# Nanobody substitutions against a bacterial DUF5082 domain-containing protein

Target, a bacterial DUF5082 domain-containing protein (possibly one domain of it): MGRAALQAQLHKLSKDFSTVTANILELESVKSTLSGVSTEITYELTDYDTVKTSYNLAGTSYEQETSNEEKLLKDASTKYEEHKTNTLSKLTIKIDELKSEAAGLRFGMNALSYEIANTEED

Starting nanobody: ELQLVESGGGLVQAGGSLTVSCAASGFTISDDIVGWSRQAPGKERELVAYISLGGRIRYEDTVKGRFTISRDNAKNTLYLQMNSLKPEDTAMYYCARATLGDSISFYWGQGTQVTVSG

Structure prediction before any mutation:
């Protein structure tokens, strides 16, 4: 294979490497951002204890309704945490796949650069 | 089905020797660029040695004179003989293949661990 053909192949690999590297950086940024997202769901029931005490609602439908809402919010928060963890895992897998591809492109680029340096000019 | 299977890794004392091998199937190793890379914990994978399409051999500078890459075309197997091993040679060693025709492809083995103590 002539030097010009080898150089064309190196140019192609360099372009692919840049694309894969950019995708890795983008996904690592997304993963970092997601890691910081809170999955805690808070429900602001302003002055719950005050309402309960002031209106003597203990042991009533209102108290039971509030307890049910707290359970539903906790269950939803658990579901969001599961989704976050699953998505982070999928991102990690994809990032690792891209890093393996980048390593392969780097291997090929290094080998091809050496071959070009040892090939006479066309 | 294309496979690269590394073997021969292990624990060795500094100054010792070890040979790792890579059995290839699904392609002929003399037709492609083949070589070895390694990855130490917390570091990027780095090239160690390779055999080019023209049969030329190149070594990374830190292993030159200590490591010898070779292939046995009859067994379709690639070797890396490692002598005068140092603790900094501790890494997972990967067999690698690159094709450079109309479609550029890279393949890795699963790796074999080399640990140099002392």

The site is mostly helical, comprising target Q9, K12 and L13 and a longer stretch from target S100 to N118. The binder meets it with all three CDR loops and several framework residues. Numbering is sequential along each chain and follows no antibody scheme. All structures and binding effects here are computational predictions, not measurements. Each variant is built on and compared with the working design, the best so far.

1. Does G35Q+R56H+I57Y+A96L improve binding, or is it a liability? It is a predicted liability, so the starting design stays. Beforehand, CDR2's R56 lies against target Y114 and N118, with binder I57 grazing Y114. CDR3's A96 rests on target F107, which CDR1's G35 just reaches. The variant cannot be placed reliably, and no single substitution can be blamed.

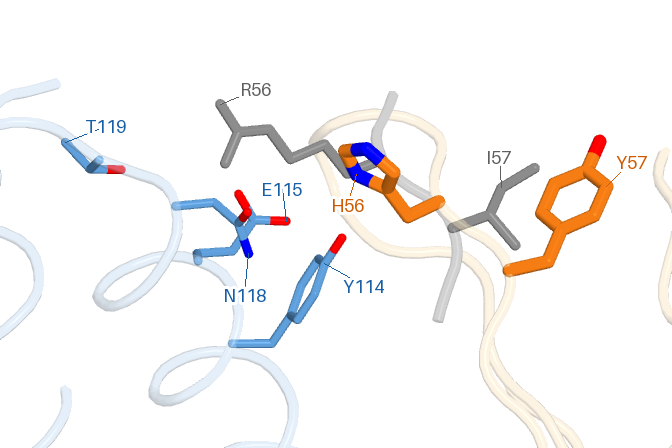
R56H+I57Y near target Y114, E115 and N118, with old side chains gray, new ones orange and target residues blue. Each close-up shows one of several predicted models, with close polar atoms joined by dashes; only those that persist from model to model count as bonds in the text.

2. Would dropping I104F from the panel mean missing a better binder? Yes, it is predicted to bind far better and becomes the working design. This CDR3 isoleucine touches only target L13, whereas phenylalanine also reaches target G104, L105 and G108. Glycines leave room on a helix surface, which the broad ring plausibly fills. Binder F106 trades target L105 and G108 for F107, and binder Y50 loses a hydrogen bond to the backbone of target N110.

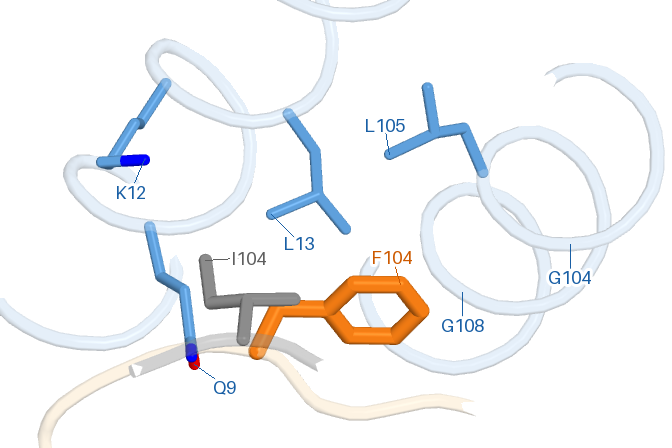
I104F near target L13, G104, L105 and G108.

3. Should Y50W+R58A+L100S+F104I be considered a gain-of-binding variant? No, predicted binding falls sharply. In the working design, CDR2's Y50 and R58 share target Y114, Y50 also meets target F107 and A111, and CDR3's L100 rests on target L112. No dependable arrangement emerges for the variant. Undoing I104F probably contributes, but the other substitutions' effects cannot be separated.

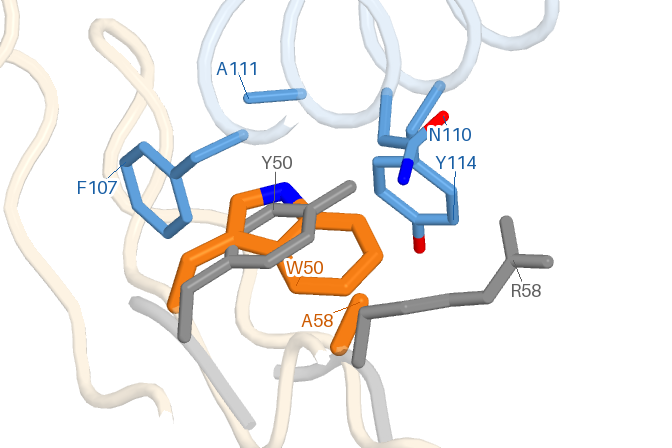
Y50W+R58A near target F107, N110, A111 and Y114.

4. Can F104R out-bind the working design? No, it is predicted to fall far short. Phenylalanine covers a nonpolar patch of target leucines and glycines, while the arginine variant has no trustworthy placement. A flexible, charged side chain probably suits that patch poorly.

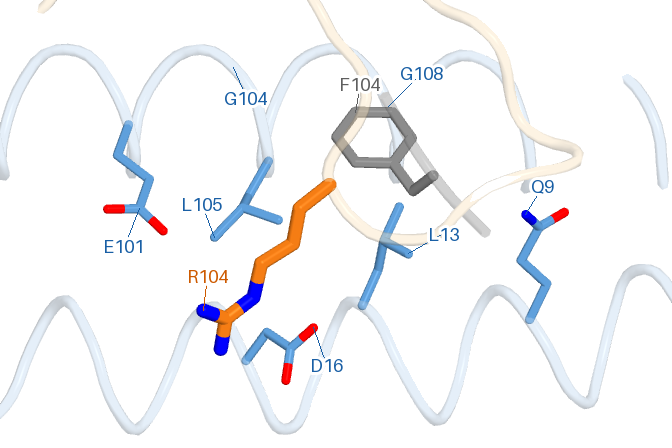
F104R laid onto the earlier design's pose, near target L13, G104, L105 and G108.

5. Does A98V help binding or hinder it? Neither, it is computed to be neutral and is not kept. Both side chains at this CDR3 position touch target F107. Binder F106 gains contact with target S100 and E101, while other contacts lapse, including that of binder I33 with target F107. These shifts may cancel out.

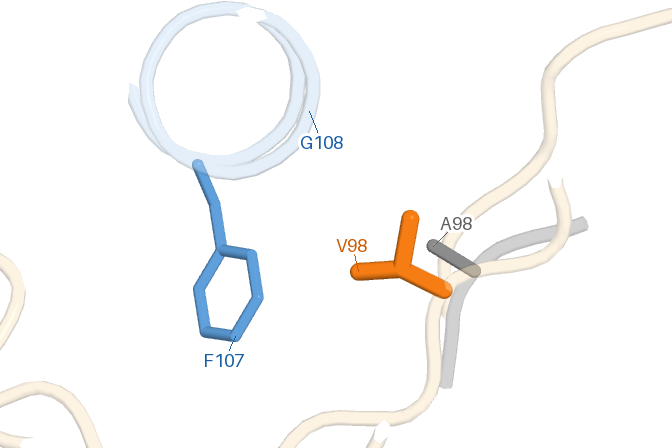
A98V near target F107 and G108.

6. Would leaving out F106L mean overlooking a better binder? No, drop it, as modelled binding declines steeply. In CDR3, leucine touches target G104 and F107 just as phenylalanine does, and hydrogen bonds even appear elsewhere. The contacts do not explain the loss, though the ring's size or flatness may matter.

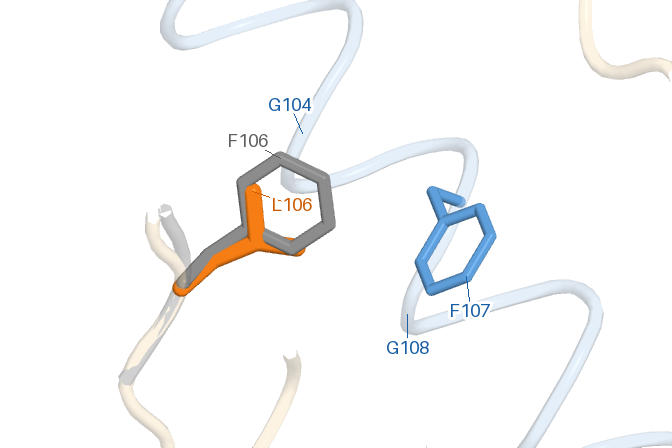
F106L near target G104, F107 and G108.

7. Should R56I count as a gain-of-binding variant? No, it shows a large predicted loss. In the working design, arginine lies along target Y114 and N118 and forms a salt bridge with target E115. Isoleucine keeps only Y114, suggesting that reach and positive charge matter. The backbone of binder L100 also loses its hydrogen bond to target Q9.

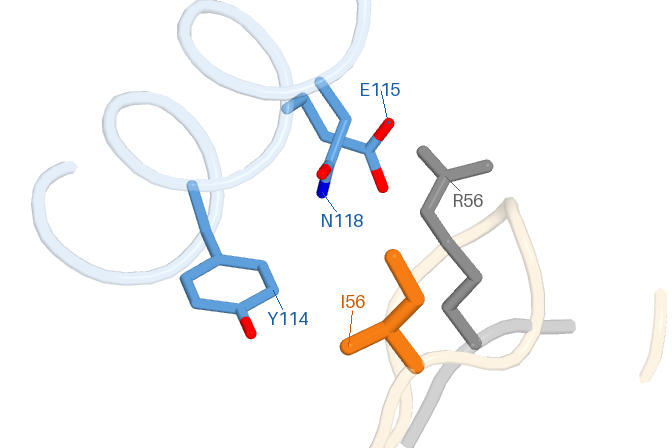
R56I near target Y114, E115 and N118.

8. Can D32Y+R58K+A96L+S103P out-bind the working design? Yes, it is predicted to, and all four substitutions carry forward. Their own contacts persist: binder position 58 touches target Y114, 96 touches target F107, 103 in CDR3 skims target Q9, and 32 in CDR1 has no lasting partner. Elsewhere, some contacts disappear, but binder Y50 gains a hydrogen bond to target E115 and binder L100 reaches target G108 and A111. Leucine may fill space better and proline may stiffen the loop, but no substitution can be credited alone.

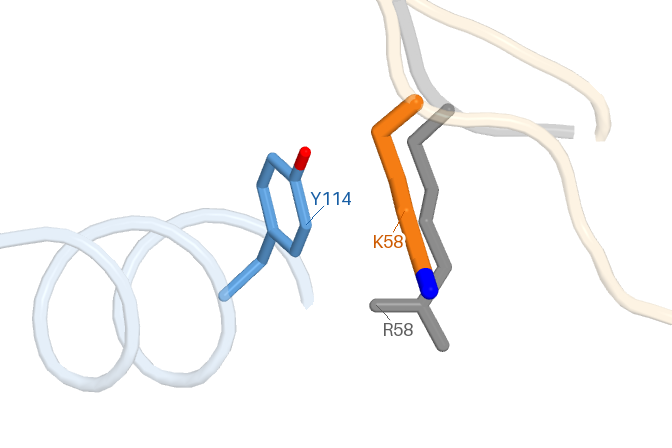
R58K beside target Y114.

9. Is A98V an improvement or a liability in this new background? Neither, predicted binding is about the same, and alanine stays. Valine still meets only target F107, while binder I33 loses that residue, binder Y50 its bond to target E115, and binder L100 its contact with target G108. The extra bulk appears to offer nothing.

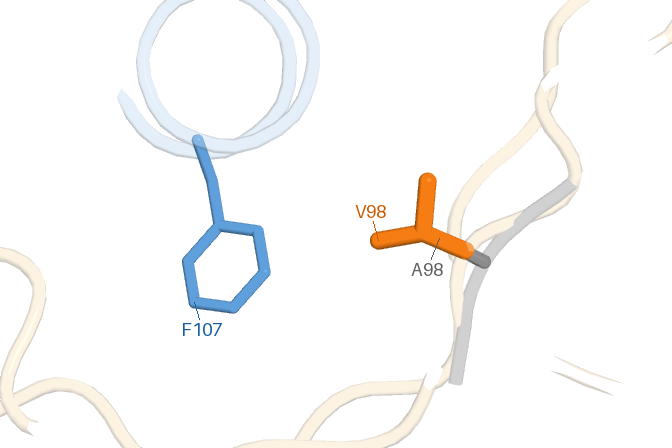
A98V beside target F107.

10. Would discarding F104Q cost the panel a better binder? No, it is expected to bind far worse. The ring spans target L13, G104, L105 and G108, whereas the glutamine variant's position is uncertain. Since glutamine is uncharged, loss of the broad hydrophobic face could explain both this result and F104R.

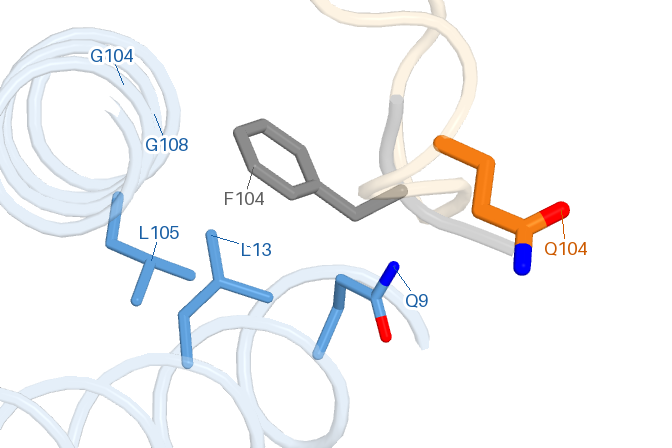
F104Q laid onto the earlier design's pose, near target L13, G104, L105 and G108.

11. Should L53P be considered a gain-of-binding variant? Yes, it gains predicted binding and joins the working design. Neither residue at this CDR2 position consistently touches the target, and binder L100 merely loses contact with target G108. Contacts do not account for the gain, but proline's restricted backbone may steady the loop.

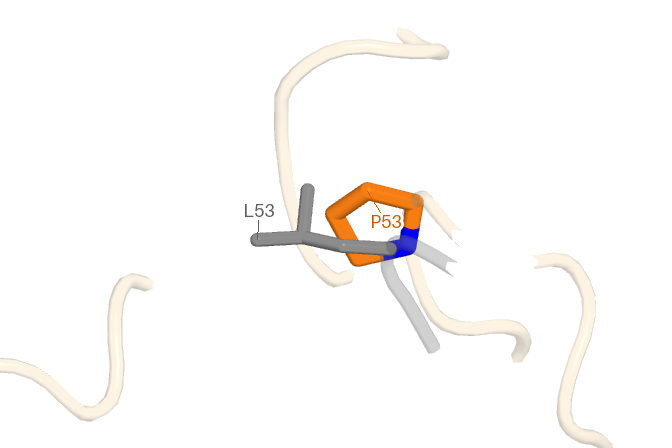
L53P, with no target residue close enough to be drawn.

12. Can R56D bind more tightly than the working design? No, it falls short in the prediction. Arginine's contacts with target Y114, E115 and N118 vanish, and aspartate makes no stable replacements. Short and negative, it is presumably ill suited to a position facing glutamate.

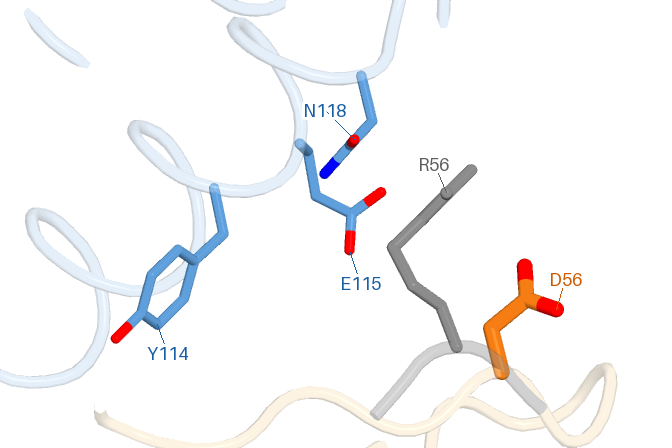
R56D near target Y114, E115 and N118.

13. Does A98V+D102E+F104P+F106P improve binding, or is it a liability? It is a severe predicted liability. Binder position 102 loses its salt bridge with target K12, position 104 leaves its nonpolar patch for K12, and position 106 keeps target G104 but loses E101. Binder V98 adds target G108. Replacing both CDR3 rings with prolines probably removes packing and distorts the loop, though the effects are not isolated.

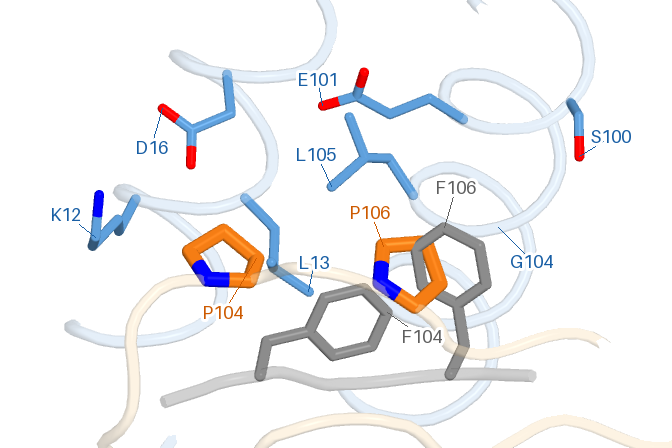
F104P+F106P near target K12, L13, E101, G104 and L105.

14. Would omitting F106N mean missing a better binder? No, computed binding drops greatly. Phenylalanine here rests against target E101 and G104, and the asparagine variant cannot be positioned with confidence. Together with F106L, this suggests a need for a large ring, beyond hydrophobicity alone.

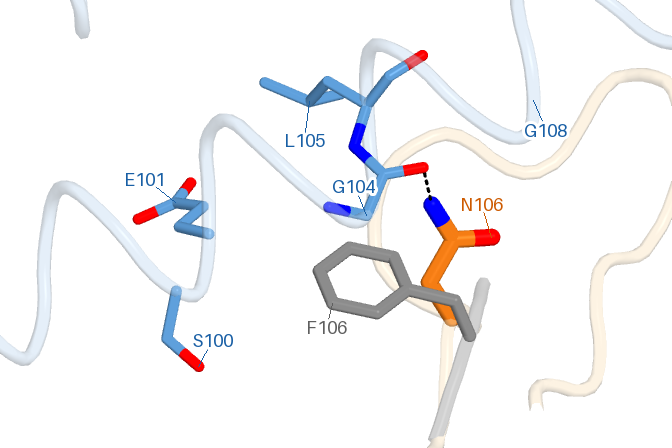
F106N near target S100, E101, G104, L105 and G108.

15. Does F104Q qualify as a gain-of-binding variant with binder P53 in place? No, the predicted loss is again large. Glutamine holds none of the ring's contacts, and the backbones of binder L100 and G101 lose their hydrogen bonds to target Q9. Neighbouring residues find new partners, suggesting that the ring also positions CDR3.

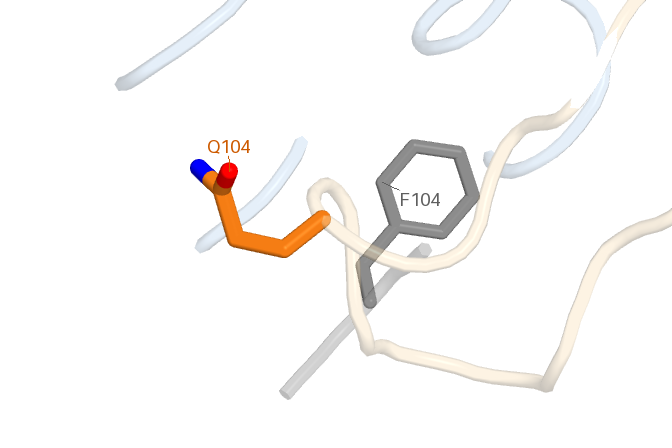
F104Q, with the old binder laid onto the new pose and no target residue close enough to be drawn.

16. Can R56Y out-bind the working design? No, its modelled binding is weaker. Tyrosine touches and hydrogen-bonds to target Y114 but lacks arginine's contact with target N118 and salt bridge with E115. Binder Y50 also loses its hydrogen bonds to target A111 and E115. The missing positive charge is a plausible common factor with R56I and R56D.

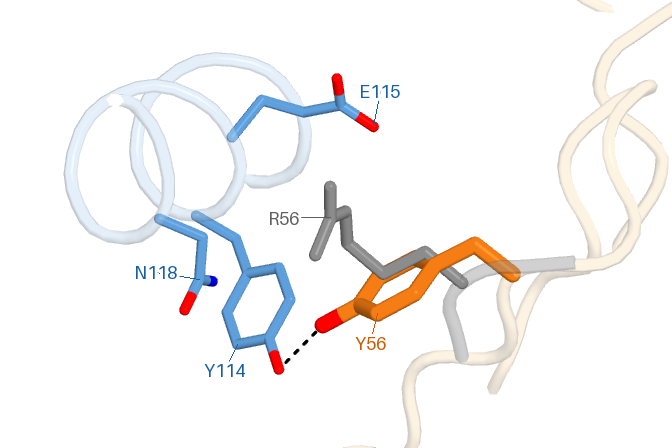
R56Y near target Y114, E115 and N118.

The best design overall carries D32Y+L53P+R58K+A96L+S103P+I104F. It is predicted to bind far better than the start, with a confidently modelled interface.

Final nanobody: ELQLVESGGGLVQAGGSLTVSCAASGFTISDYIVGWSRQAPGKERELVAYISPGGRIKYEDTVKGRFTISRDNAKNTLYLQMNSLKPEDTAMYYCLRATLGDPFSFYWGQGTQVTVSG

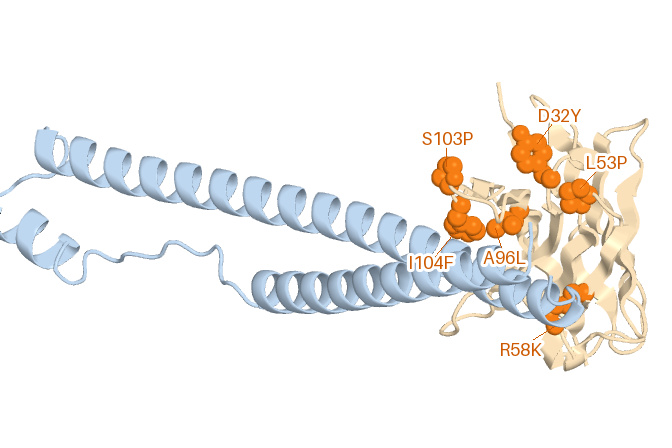
The final complex, with the target pale blue, the binder pale orange and side chains that differ from the start as orange spheres.

The predictions favor a binder that lays aromatic rings against the target's glycine-bearing helix face. Binder F104 covers target L13, G104, L105 and G108, while binder F106 meets target E101 and G104. Further along, they favor a long, positive side chain at binder 56, where arginine pairs with target E115 and lies against Y114 and N118.

Around these anchors, binder I33, L47, Y50, L96 and A98 give target F107 hydrophobic surroundings, and binder E44 and D102 form salt bridges with target R106 and K12, respectively, though most of these are not tested individually. Proline is favored at binder 53, while D32Y+R58K+A96L+S103P is supported only as a set, and valine at binder 98 brings no predicted gain. The predictions argue against smaller aliphatic or polar replacements for either phenylalanine, a positive charge at binder 104, and neutral or acidic replacements for binder R56.